# Side-chain substitutions in a nanobody against Peptidase M15

The target is bacterial Peptidase M15: MGDLSKDFSRNEFSCKCGCGLDDVNPALITVLQDLRDWFRQPVTINSGCRCYDHNEAVQKKANPNYIANSSKSQHMLCAAADIVVKGISAGEVSRHLDIQYPNQCGIGSYNSFTHIDVRQRKARW

The starting nanobody, numbered sequentially along its chain: QVQLQESGGGLVQPGGSLRLSCAASGDISKFKAMGWYRQSPGKQRELVATIFDSGGTDHVYSVKGRFTISRENAKNAWYLQMNSLKPEDTGVYYCHALRGPFRESWGQGTQVTVSS

This is the structural model for those sequences.
Amino acid sequence: MGDLSKDFSRNEFSCKCGCGLDDVNPALITVLQDLRDWFRQPVTINSGCRCYDHNEAVQKKANPNYIANSSKSQHMLCAAADIVVKGISAGEVSRHLDIQYPNQCGIGSYNSFTHIDVRQRKARW
Amino acid sequence: QVQLQESGGGLVQPGGSLRLSCAASGDISKFKAMGWYRQSPGKQRELVATIFDSGGTDHVYSVKGRFTISRENAKNAWYLQMNSLKPEDTGVYYCHALRGPFRESWGQGTQVTVSS
């Protein structure tokens, strides 16, 4: 068993709940490796795949009024990652991704991390 | 554009084996990822296995230990060895290639039927 790409391994994307879900979408790996090659800085995967139970917990913590079973998160499809690029602000990372993928991807910029997913239709927040 | 053609599908008994092949019209050493998807009747197409340009492989849980993806760059081809086949493995199998994250190519599909 080797790394998925030069700089990314499957276990970096495992669901944080410990269930073992790690069937990461290959297009996401390609996006992240291109990002890594561009910035030439380590990329940390804060969150990758999320099983149903873990995603429900994350959503409820983020929004106390969250309605159970209402999330369509790309993390549950193993098609999303919350990332930090060493030495690069979350805003800079999101701007770079937006420039590289102007017509695809979900990209969210938060204070301390960037969300990226490989959905076909553009989404920005 | 890159054209992909599957071969090796067919009818097989439970417990049997098949080897799928995907032939590409282009130089696969330049591909970022190569893989296999399948579509069962009434279901969405789903990922089965991927091999990356690094040589790293990824198999979904339902096929781990039974299916193995591999490639031969010299032949511009990649393969899916399918062992211990089950009726639930029945479906149309598509090869898939990524030259970039949104530069993908699909084969036309090959039928795999696992029936007693």

All structures and effects on binding described here come from computation and have not been tested experimentally.

## Design 1: E104→Q

The substitution E104→Q, in the binder's CDR3, ranked better than the starting sequence. The glutamate had only grazed target Q120, and the glutamine made no consistent contact, so any benefit was probably indirect. Elsewhere, binder D58 and the backbone of H59 gained contacts with target R10, and binder Y61 hydrogen-bonded to target D22, while binder V60 left target D23. This became the working design.

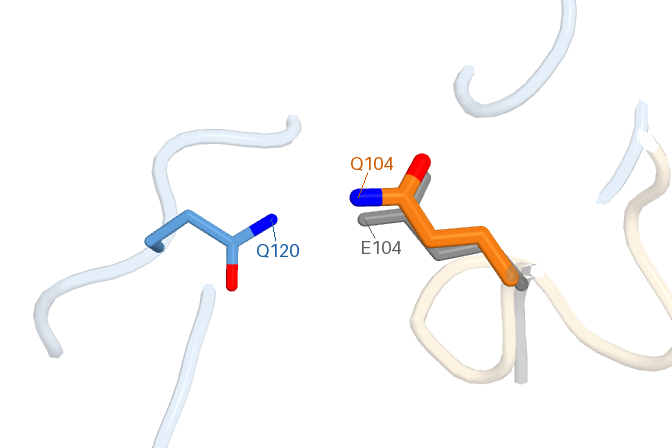
E104→Q near target Q120, with the old side chain in gray, the new one in orange and target residues in blue. Dashes in these pictures mark polar contacts in a single prediction; the text counts only contacts that most of the models share.

## Design 2: F52→D/D58→M

Together, the CDR2 substitutions F52→D/D58→M were predicted to destabilize the complex severely. F52 had rested against target L4, P26 and I29, while D58 had touched target L4 and formed a salt bridge with R10. The variant had no reliable binding pose. Putting a carboxylate against a hydrophobic patch is a plausible cause, but the two effects could not be separated.

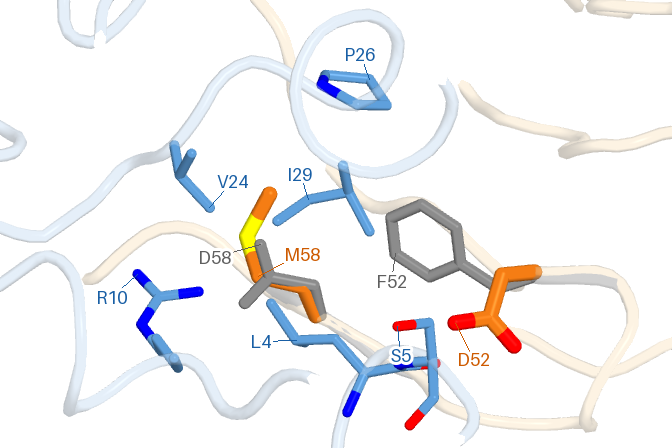
F52→D/D58→M laid onto the working design's pose, with target L4, R10, P26 and I29.

## Design 3: A33→L

With A33→L in CDR1, the design ranked far worse. The alanine had no persistent target contact, yet the leucine variant could not be docked with confidence. Lost contacts do not explain this, though a larger side chain may have crowded the interface or the binder's own loops.

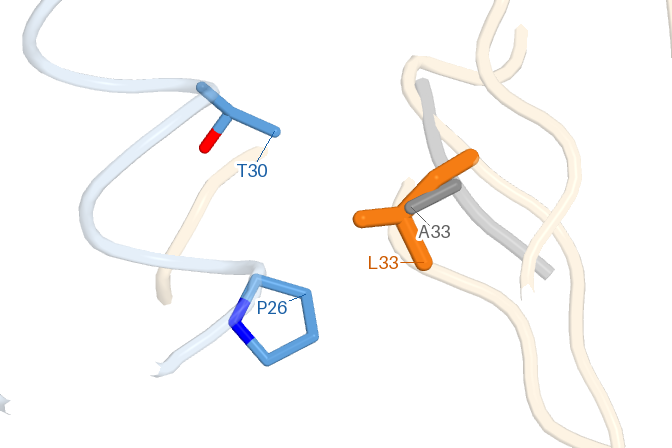
A33→L beside target P26 and T30.

## Design 4: S54→F

S54→F, in CDR2, was predicted to be damaging. The serine had lain against target S5 and hydrogen-bonded to the backbone of target L4. Phenylalanine reached target S5 and K6 but had no hydroxyl to keep that bond, and binder Y61 also lost hold of target D22. The new packing apparently did not make up for these losses.

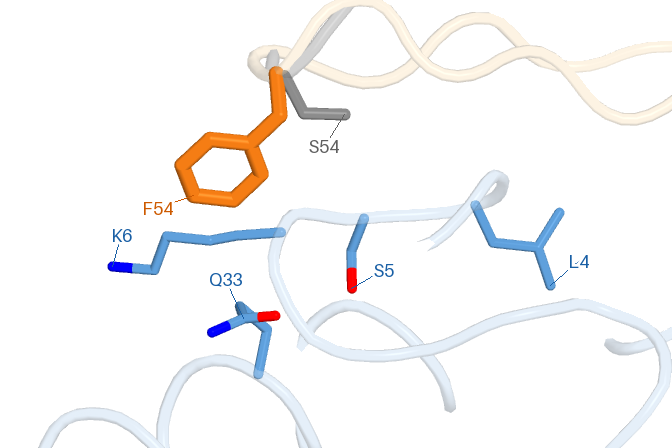
S54→F with target L4, S5, K6 and Q33.

## Design 5: F52→I

Changing CDR2 by F52→I alone ranked far below the working design. Isoleucine kept the position hydrophobic, but the model no longer settled on a convincing pose. A shorter, branched side chain probably could not span target L4, P26 and I29 as the flat ring had.

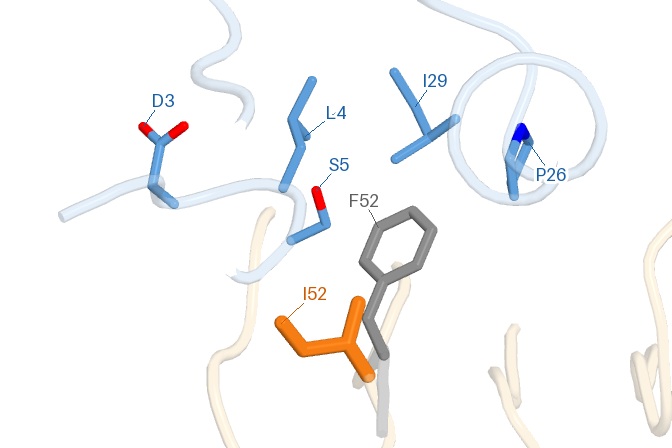
F52→I among target L4, P26 and I29.

## Design 6: F52→L

At the same position, F52→L was predicted to be highly damaging. Leucine branches at the same carbon as phenylalanine, yet it too left the pose uncertain. The patch formed by target L4, P26 and I29 seemed to need the ring's size and shape as well as its hydrophobicity.

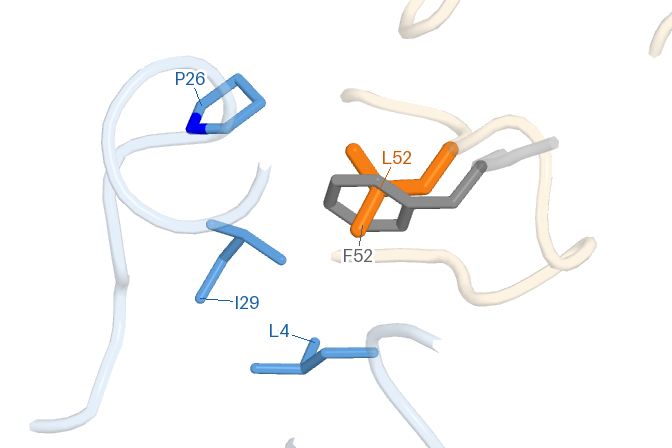
F52→L facing target L4, P26 and I29.

## Design 7: G56→R/F102→Y

The pairing G56→R/F102→Y, in CDR2 and CDR3 respectively, ranked much worse and gave no dependable pose. G56 had brushed target D3 and L4, while F102 had nestled against target Y101, Q104, C105 and V118. Arginine may have been too bulky for the glycine's place, or tyrosine's hydroxyl may have been awkward to bury. Neither was tested alone.

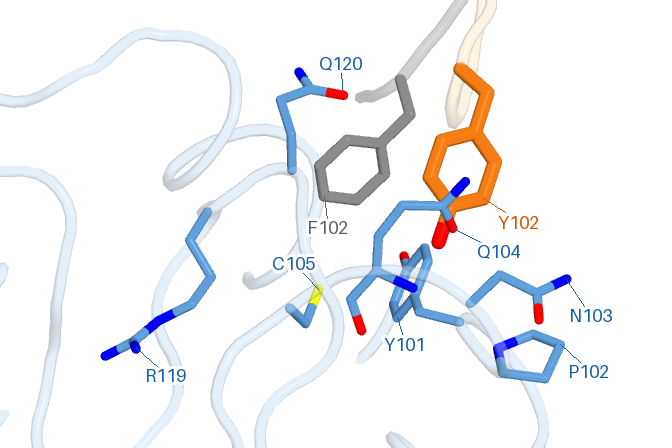
F102→Y laid onto the working design's pose, near target Y101, Q104 and C105.

## Design 8: L98→R

Strong destabilization was predicted for L98→R in CDR3. The leucine had covered P26 and A27 on a target helix, and the arginine variant found no credible pose. Those small nonpolar residues offer no partner for a charge, and the longer side chain may also have lacked room.

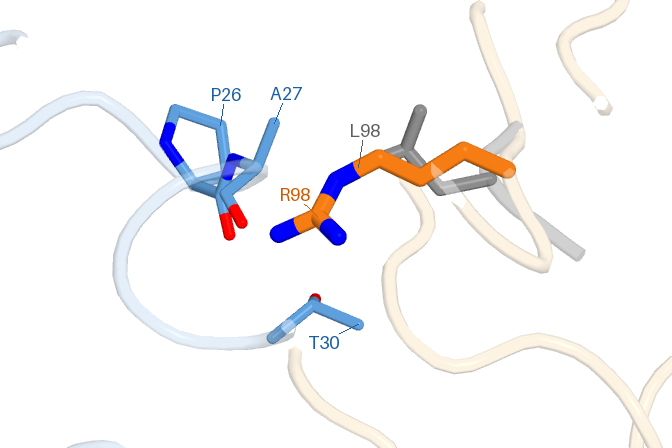
L98→R laid onto the working design's pose, with target P26, A27 and T30.

## Design 9: S54→V

The CDR2 substitution S54→V ranked worse. Valine touched target M1, L4 and S5 but gave up the hydrogen bond to the L4 backbone. Binder K32 also lost its salt bridge with target D34, binder L47 and D58 lost some packing, and D58 ended up near the like-charged target D23. Both replacements for serine had removed the same bond, suggesting that its hydroxyl helped to position CDR2.

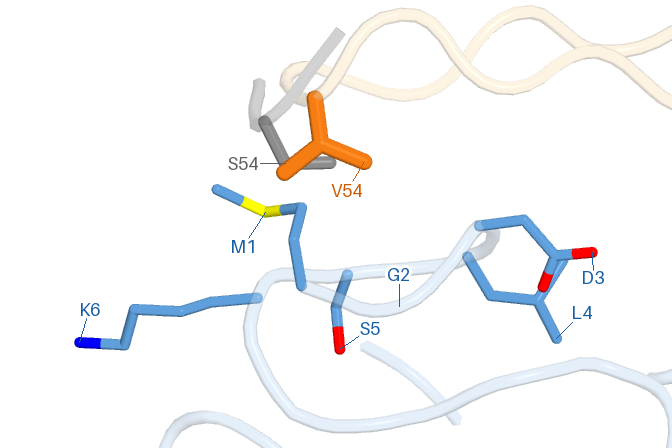
S54→V alongside target residues M1 to K6.

## Design 10: L98→F

L98→F in CDR3 was predicted to destabilize the complex greatly. Leucine's packing against target P26 and A27 gave way to an uncertain pose, even though the replacement was hydrophobic. Taken with the arginine result, this pointed to a snug site with little room for a larger side chain.

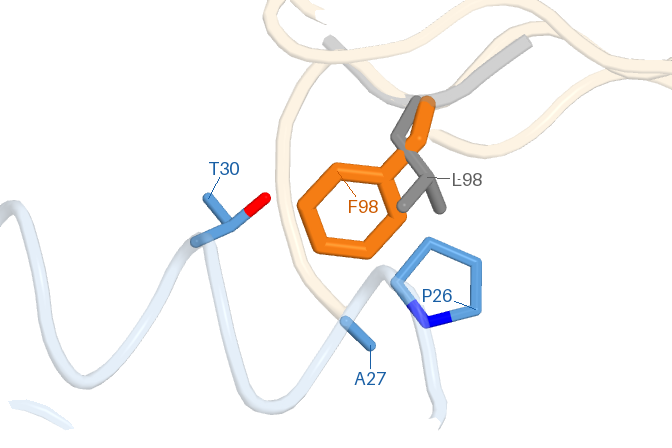
L98→F laid onto the working design's pose, beside target P26, A27 and T30.

## Design 11: P101→V

The design carrying P101→V in CDR3 ranked far worse. Valine kept proline's contacts with target V31 and Y101 and added T30, so local packing did not explain the drop. Farther away, binder D58, H59 and Y61 lost contacts with target R10 and D22, while binder F102 picked up target Q120. Proline restricts the backbone, and it may have held CDR3 in a shape that seated the whole binder well.

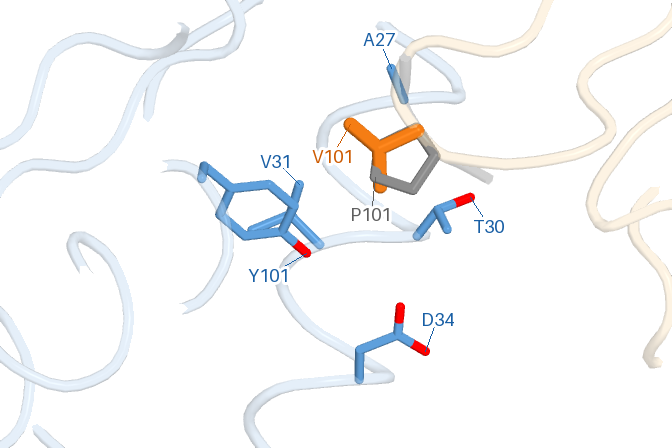
Binder P101→V with target T30, V31 and Y101.

## Design 12: K32→Y

In CDR1, K32→Y was predicted to be very damaging. Lysine had lain along target T30 and formed a salt bridge with D34 on the same helix. The tyrosine variant could not be placed reliably, perhaps because a bulky neutral ring could supply neither the charge nor the flexible reach.

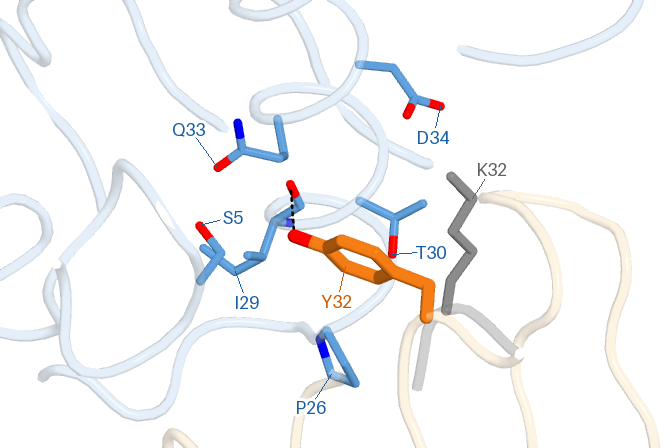
K32→Y near target T30, Q33 and D34.

## Design 13: D58→H/R103→T

Combining D58→H in CDR2 with R103→T in CDR3 was predicted to be advantageous. Histidine gave up the salt bridge with target R10 but still packed against L4 and R10, added D23 and hydrogen-bonded to the backbone of target D22. Binder V60 regained target D23, while binder H59 and Y61 lost their contacts with target R10 and D22.

Neither arginine nor threonine at binder position 103 had a lasting target contact. Removing a negative charge near the target's D22 and D23 may have helped, but the gain could not be assigned to either substitution. Both entered the working design.

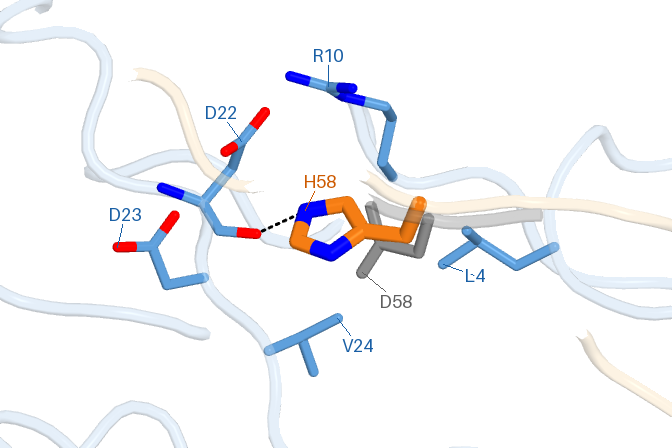
D58→H with target L4, R10, D22, D23 and V24.

## Design 14: A33→V

A33→V in CDR1 ranked below the new working design. Valine pressed against target P26, which alanine had only skimmed, but binder H58 lost its hydrogen bond to target D22 and binder P101 lost contact with target T30. Valine had cost less than leucine did earlier, consistent with a cramped position where added bulk displaces other contacts.

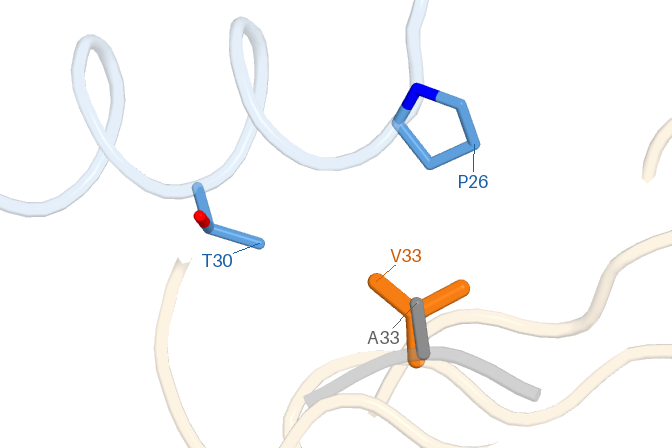
A33→V next to target P26 and T30.

## Design 15: T103→D

T103→D in CDR3 was predicted to be tolerated, with essentially no change in rank. Neither side chain engaged the target consistently, which probably explains the indifference, although the backbone of binder T57 gained a hydrogen bond to target R10. The working design kept threonine.

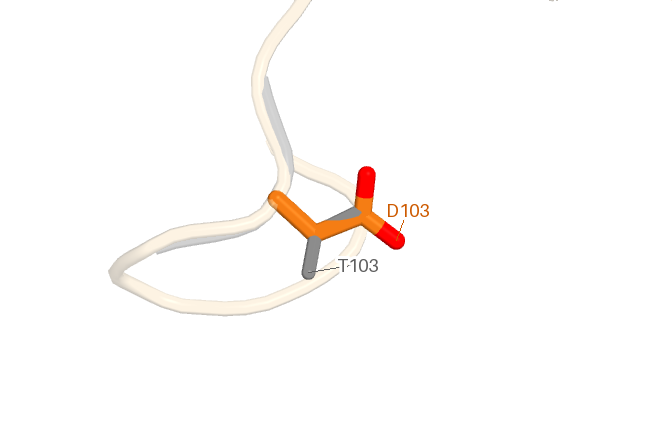
T103→D, with no target residue close enough to be drawn.

## Design 16: H58→L

The CDR2 substitution H58→L was predicted to stabilize the complex. Leucine lost histidine's contacts with target D22 and D23 but still packed against L4 and R10, and the backbone of binder H59 recovered its hydrogen bond to target R10. A nonpolar side chain plausibly suited target L4 and the hydrocarbon stem of R10. Leucine was carried into the working design.

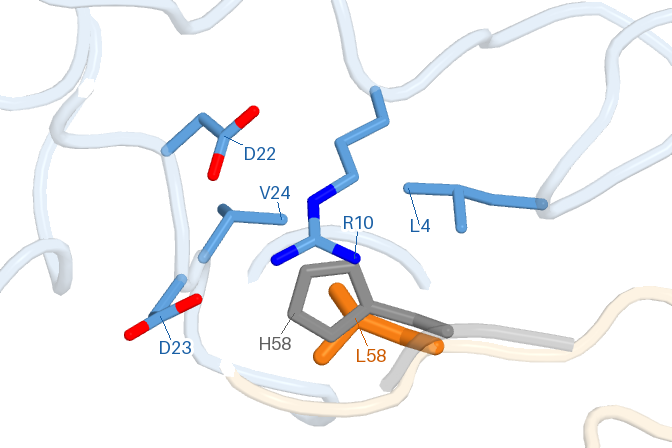
H58→L with target L4, R10, D22, D23 and V24.

## Design 17: L98→R/P101→K

The CDR3 pair L98→R/P101→K ranked far worse and produced no trustworthy pose. It put positive charges where leucine had met target P26 and A27 and where proline had met target T30, V31 and Y101. L98→R had already been severely damaging in an earlier prediction, so the lysine's own effect remained unknown.

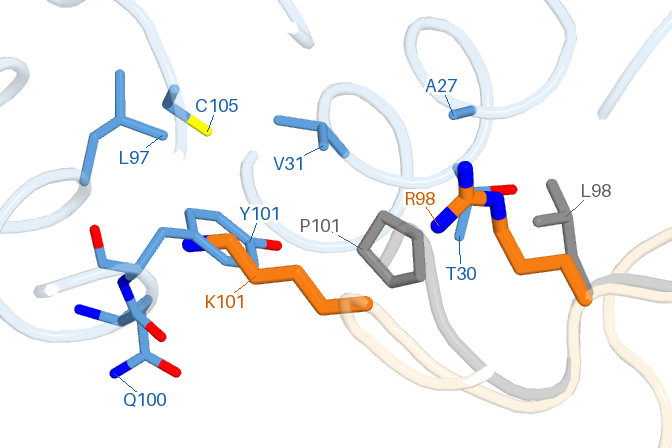
L98→R/P101→K laid onto the working design's pose, near target A27, T30, V31 and Y101.

## What the predictions favor

Design 16 was the best overall. It carried D58→L/R103→T/E104→Q, ranked far better than the start and had a confidently predicted interface.

Its sequence: QVQLQESGGGLVQPGGSLRLSCAASGDISKFKAMGWYRQSPGKQRELVATIFDSGGTLHVYSVKGRFTISRENAKNAWYLQMNSLKPEDTGVYYCHALRGPFTQSWGQGTQVTVSS

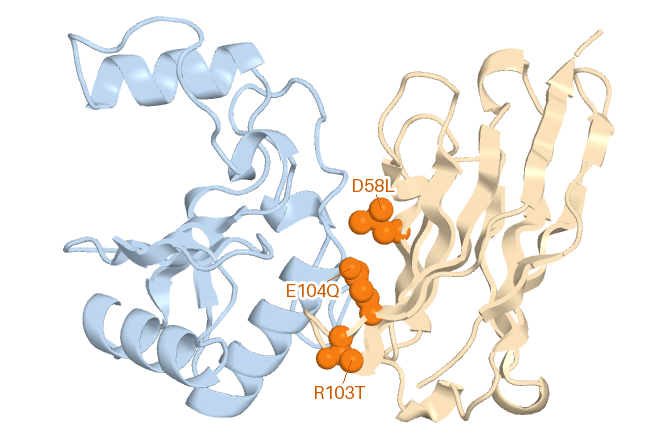
The whole final complex, with the target in pale blue, the binder in pale orange and side chains that differ from the start as orange spheres.

The predictions favor closely fitted hydrophobic side chains around the target helix that runs from P26 to D34. On the binder, that means the ring of F52 against target L4, P26 and I29, a leucine at 98 over target P26 and A27, and a proline at 101 against target T30, V31 and Y101. Binder F102 covers target Y101, Q104, C105 and V118, though it was never varied alone.

The favored polar anchors are binder K32, paired with target D34, and binder S54, bonded to the target L4 backbone. At binder position 58, leucine against target L4 and R10 is preferred to histidine, and the original salt bridge appears dispensable. Outside the steady contacts, glutamine is favored over glutamate at binder position 104, while 103 accepts threonine or aspartate.

The changes to avoid in the binder are added bulk at 33 or 98, aliphatic substitutes for F52, hydrophobic substitutes for S54, and loss of K32 or P101. Extra contacts at one position were not enough when they came at the expense of the fit elsewhere.